# A minibinder against a DUF1871 family protein

The starting design is a 63-residue minibinder that sets two helices against a DUF1871 family protein from Actinomycetes.

Target sequence: MDAADPEDDLRRLLNEWDPIGVADLVQDEYDCLITPLLDRLKREAGRTELREFLSHELTDHFGLDHPYDVDGMADRLTVWWTSTHPQI

Starting binder sequence: SFFDLSYFETDEALLAEIERLLLETRAKLEAAKGSEEGARTYQAMANELYYYYRQTRARIAAQ

The predicted pose of the binder on its target:
Amino acid sequence: MDAADPEDDLRRLLNEWDPIGVADLVQDEYDCLITPLLDRLKREAGRTELREFLSHELTDHFGLDHPYDVDGMADRLTVWWTSTHPQI
Amino acid sequence: SFFDLSYFETDEALLAEIERLLLETRAKLEAAKGSEEGARTYQAMANELYYYYRQTRARIAAQ
């Protein structure tokens, strides 16, 4: 089994989530979220902190009026990170 | 408002122009990453286009 590249994995998860609806047109629109999310996941940030970060970025950075599935995405990120970086 | 998109005959033509403007705006945003003010302006422009993109796609899907 190949070693995971967390940036590539996270880019894929973000493009699958695609709250703006532009992943068919561009595949790097969410790249600005990668480093902040990895930093939070490495600090073992909880689901609530991840949800608040995603909600803030969707409204303030991306200008969405309505949060799009940030609870579901926060859950997917937590599951992904713990399944690839298990904690004792 | 950064864009005047009021003169399109069909939603499909409007969507194609929004897509073109988004690609152009994103290229300008990338070129402006050395300027905090420029990056904020081009991100705001992209966000306006994202709003039009979602609305136009919703209208097409409802047909």

On binder helix 1, E19 and L22 rest against target L25, while R26 lies against target V26 and E29 and forms salt bridges with D28 and E29. On helix 2, Q43 and N47 meet target H61 and F62, Y50 spans target I20, V22 and E29, and Y53 touches target V22. All structures here are computed, and every statement about binding is a prediction from the modelled interface, not a measurement.

## Helix 1 along the acidic loop

The R26→V variant's affinity for the target is estimated to be lower than that of the starting design. Valine has neither the reach nor the charge to pair with target D28 and E29, a plausible cause, although the variant cannot be placed reliably on the target. The starting design remains the current lead.

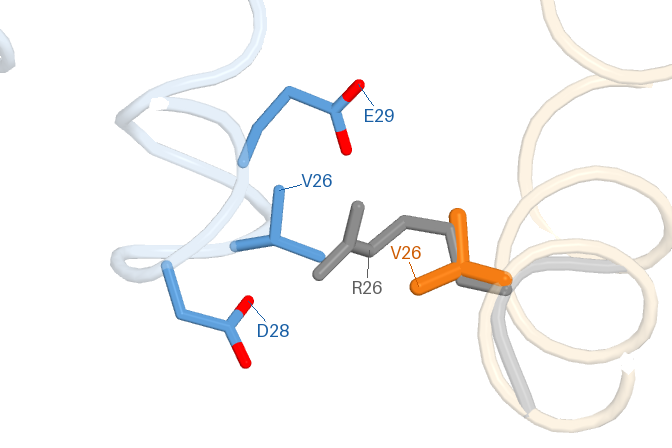
R26→V is overlaid on the earlier pose, with the old side chain gray, the new one orange and target V26, D28 and E29 blue. The close-ups each come from a single predicted structure, whose polar contacts are dashed; the text follows the consensus of the predictions, so the two can differ.

Binder L29→R is predicted to improve binding. The leucine has no consistent partner, whereas the arginine forms a salt bridge with target E29. Binder R26 stops packing against that glutamate, but the added charge pair appears to outweigh this. The variant becomes the current lead.

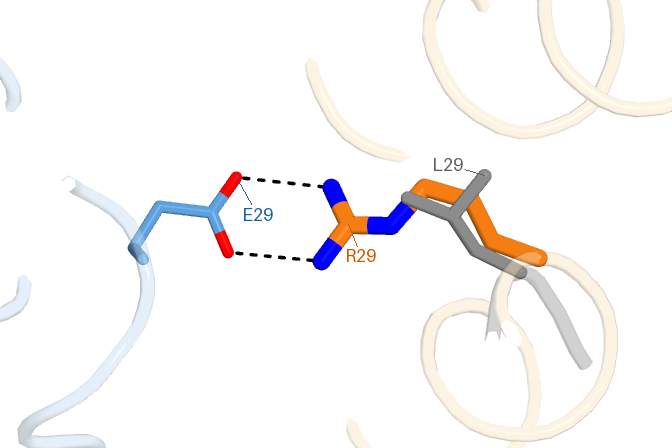
Binder L29→R is shown beside target E29.

The computed effect of L22→I on binding is favorable. In the current lead, leucine only grazes target L25; isoleucine, which branches closer to the backbone, sits against it. Hydrogen bonds also appear from binder Q43 to target E29 and from binder R54 to the backbone of target I20, so the benefit may extend beyond the local fit. The current lead now carries L29→R and L22→I.

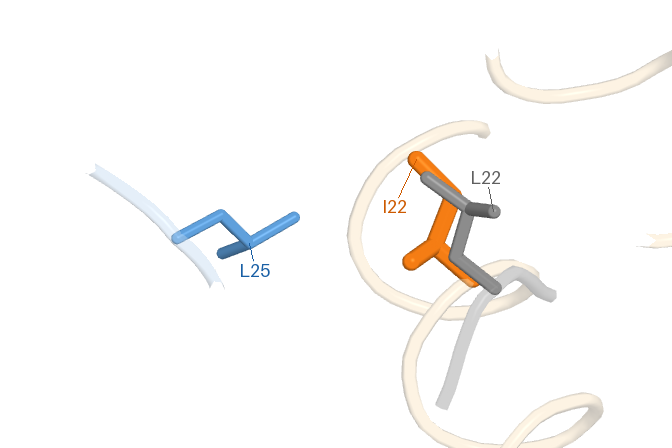
L22→I is shown with target L25.

The L23→Y variant is estimated to bind far more weakly than the current lead. Binder L23 makes only glancing contact with target L25 and V26. An aromatic ring may be hard to accommodate there, but the variant has no dependable pose to confirm this. L23 stays.

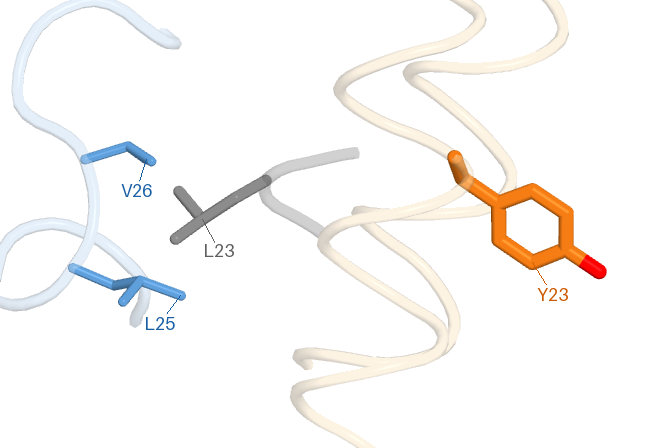
L23→Y is overlaid on the earlier pose near target L25 and V26.

## Around the central contacts

For N47→F, the prediction is a large impairment. On helix 2, the asparagine hydrogen-bonds to the backbone of target H61 and F62 and lies against F62. Phenylalanine contacts F62 and G63, but its ring cannot supply those bonds, which probably explains much of the drop. Binder Q43 also trades its hydrogen bond to target E29 for one to the H61 backbone. N47 is kept.

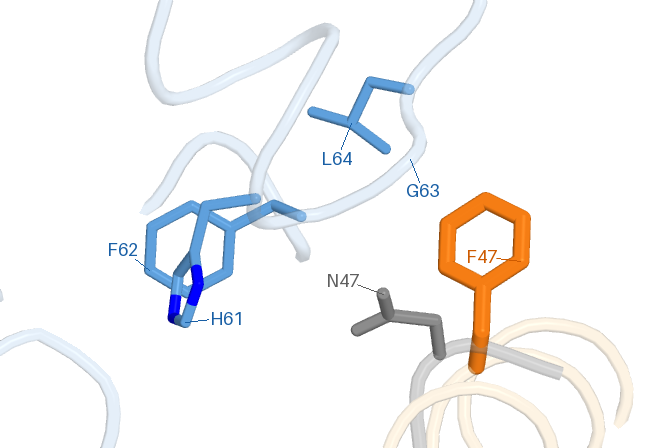
N47→F is shown with target H61, F62, G63 and L64.

The modelled effect of binder R29→Y on binding is unfavorable. The salt bridge with target E29 disappears, the binder shifts, and the tyrosine settles against target I88. That new contact seems a poor exchange for the charge pair, and R29 stays.

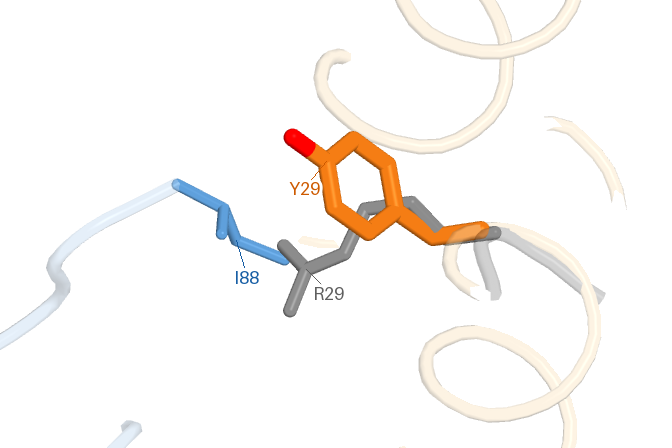
R29→Y is shown near target I88, with the old binder overlaid on the new pose.

The R54→F variant's affinity is estimated to be lower than the current lead's. This helix 2 arginine both leans on target I20 and hydrogen-bonds to its backbone, while phenylalanine merely brushes it. Although I20 is hydrophobic, its backbone appears to be a useful polar partner. R54 is retained.

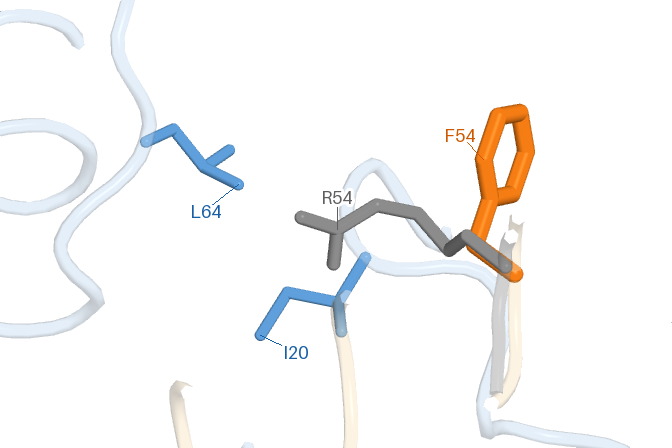
R54→F is shown with target I20 and L64.

## Helix 1 beside target L25 and V26

L23→V is expected to impair binding. The shorter valine loses leucine's light contact with target L25 and V26, and binder R29 switches its salt bridge from target E29 to D28. Either change could contribute, and the mutation is not carried forward.

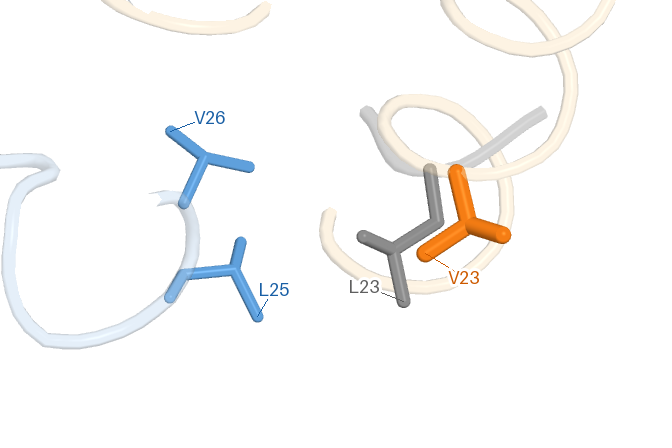
L23→V is shown with target L25 and V26.

The predicted effect of R26→W on binding is strongly unfavorable. Arginine lies along target V26 and pairs with both D28 and E29. Tryptophan contacts only D28, through packing and a hydrogen bond, while binder Q43 gains a hydrogen bond to target H61. These bonds apparently cannot replace a positive charge beside two carboxylates, a reading that also fits the valine variant. R26 stays.

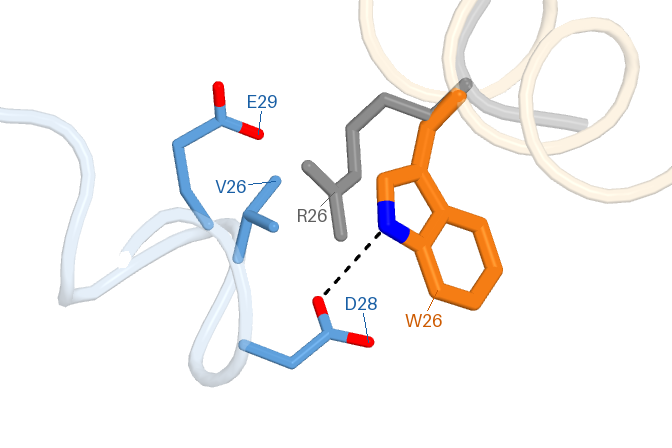
R26→W is shown with target V26, D28 and E29.

The L23→W variant's estimated affinity falls far below the current lead's. Leucine's slight touch on target L25 and V26 gives way to a complex too uncertain to interpret. With tyrosine, valine and tryptophan all faring worse, leucine may offer the best size or helix support of those tried, though its sparse contacts do not explain such sensitivity. It is kept.

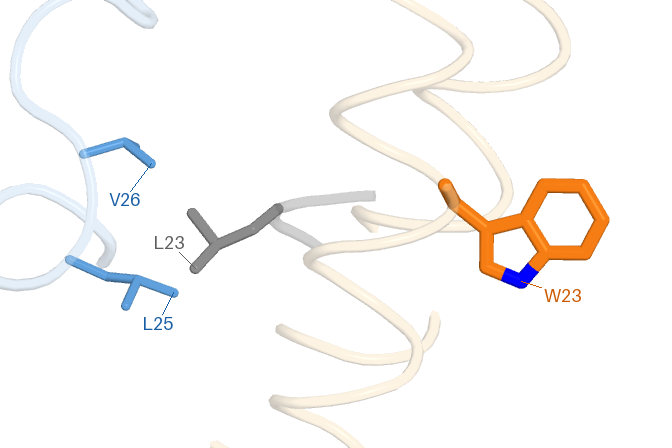
L23→W is overlaid on the earlier pose near target L25 and V26.

## Helix 2 across target I20 to D24

R57→S is computed to impair binding. Serine, short and neutral, loses the arginine's salt bridge with target D24 and finds no lasting partner. Binder L23 gains packing on target L25, but R26 loses its bridge to target E29 and R54 its bond to the target I20 backbone. The cost may therefore be spread over both helices. R57 is retained.

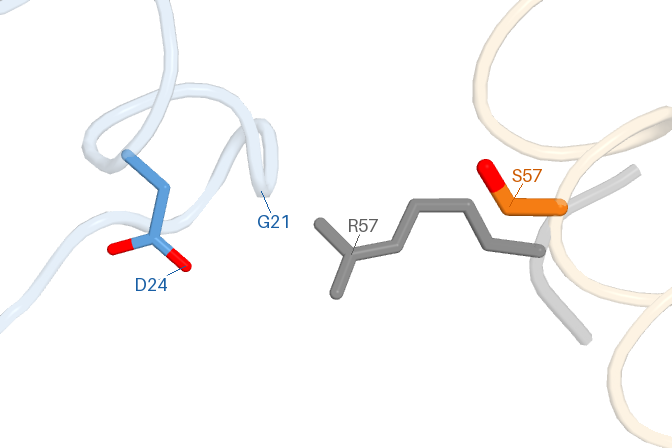
R57→S is shown with target G21 and D24.

Y53→L has an unfavorable predicted effect on binding. Tyrosine rests on target V22 and hydrogen-bonds to D24, whereas leucine only skims G21, V22 and L25. A new hydrogen bond from binder R57 to the backbone of target G21 does not seem to compensate, and Y53 stays.

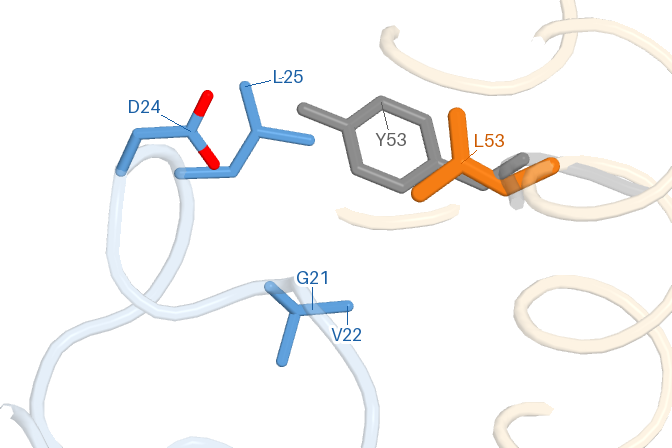
Y53→L is shown with target G21, V22, D24 and L25.

The Y50→V variant's affinity is estimated to be much lower than the current lead's. Valine still contacts target I20 and V22, but loses tyrosine's packing and hydrogen bond with target E29. Binder Q43 loses its bond to that glutamate too. Covering the hydrophobic patch alone appears insufficient, and Y50 is kept.

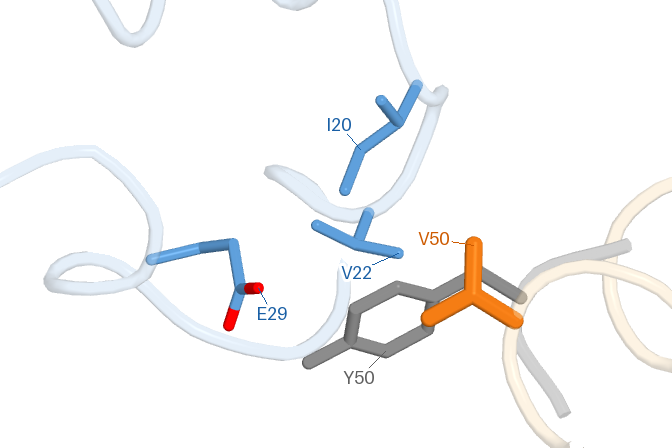
Y50→V is shown with target I20, V22 and E29.

## Both helices near target D24 and L25

For E19→L, a large impairment of binding is predicted. The helix 1 glutamate lies against target L25, so leucine might seem a natural partner, yet the variant yields no trustworthy placement. The contacts leave this result unexplained, and the mutation is set aside.

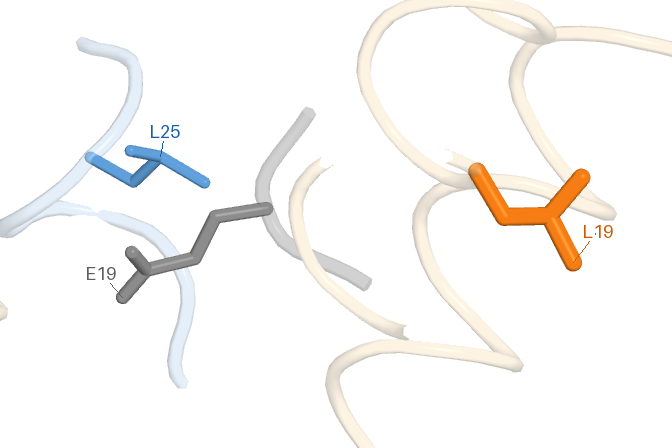
E19→L is overlaid on the earlier pose beside target L25.

The computed effect of E19→R on binding is favorable. Arginine packs against target L25 as glutamate does, and binder Y53 gains packing on target D24. No salt bridge appears at position 19, but replacing a negative charge with a positive one may suit this acidic loop at longer range. E19→R joins the current lead.

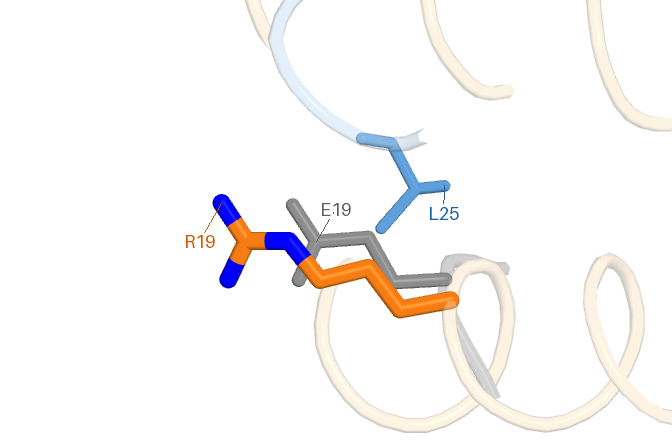
E19→R is shown with target L25.

The Y53→T variant is estimated to bind far more weakly than the current lead. Threonine keeps contact with target V22 but gives up the packing and hydrogen bond with D24, and the binder shifts. Binder L15 now touches target L25, R19 bonds to that residue's backbone, and I22 moves from target L25 to V26. Meanwhile, binder R26 leaves target V26 and R29 loses its bridge to target E29. Together with the leucine variant, this suggests that tyrosine's reach to D24 matters. Y53 stays.

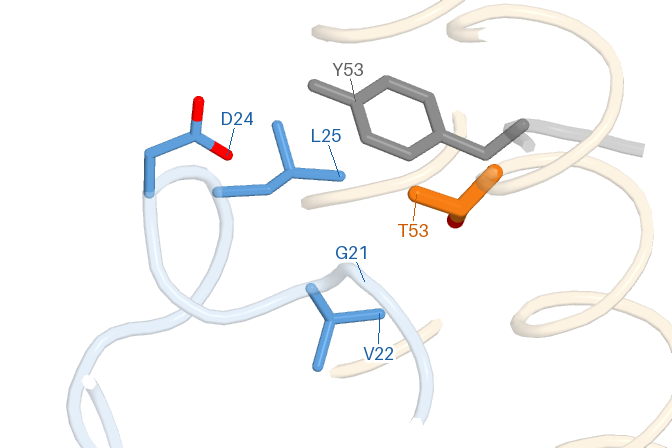
Y53→T is shown with target G21, V22, D24 and L25.

## The whole interface

The best design of the series combines E19→R, L22→I and L29→R. Its predicted binding is far better than the starting design's, and its interface is modelled with confidence.

Final binder sequence: SFFDLSYFETDEALLAEIRRLILETRAKREAAKGSEEGARTYQAMANELYYYYRQTRARIAAQ

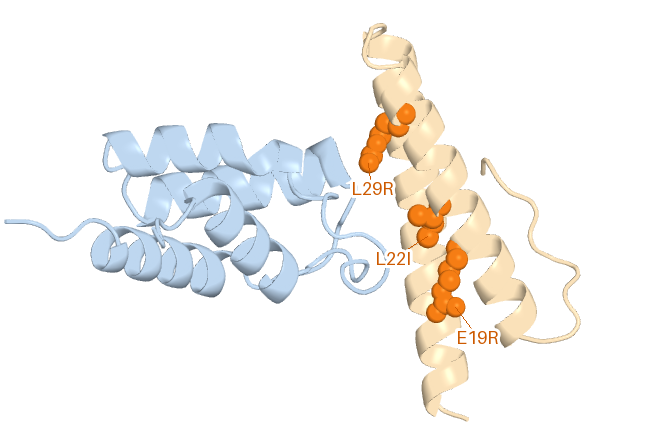
The final complex shows the target in pale blue and the binder in pale orange, with side chains that differ from the start as orange spheres.

The predictions favor a binder that brings long, positive side chains to the target's acidic loop: R26 for target D28 and E29, R29 for target E29, and R57 for target D24. Around target L25, they favor arginine at binder position 19, isoleucine at 22 and leucine at 23.

On helix 2, they favor side chains that can hydrogen-bond as well as pack. Binder Y50 covers target I20 and V22 while bonding to E29, and Y53 covers target V22 while bonding to D24. Binder N47 and R54 supply polar partners for the target backbone, the former at H61 and F62 and the latter at I20.

The predictions argue against removing the salt-bridging arginines, shortening either interface tyrosine, or replacing the backbone-binding side chains with phenylalanine. They also disfavor leucine at 19, and valine or especially a large aromatic at 23. Even beside the target's hydrophobic residues, a more hydrophobic side chain is not by itself expected to strengthen binding.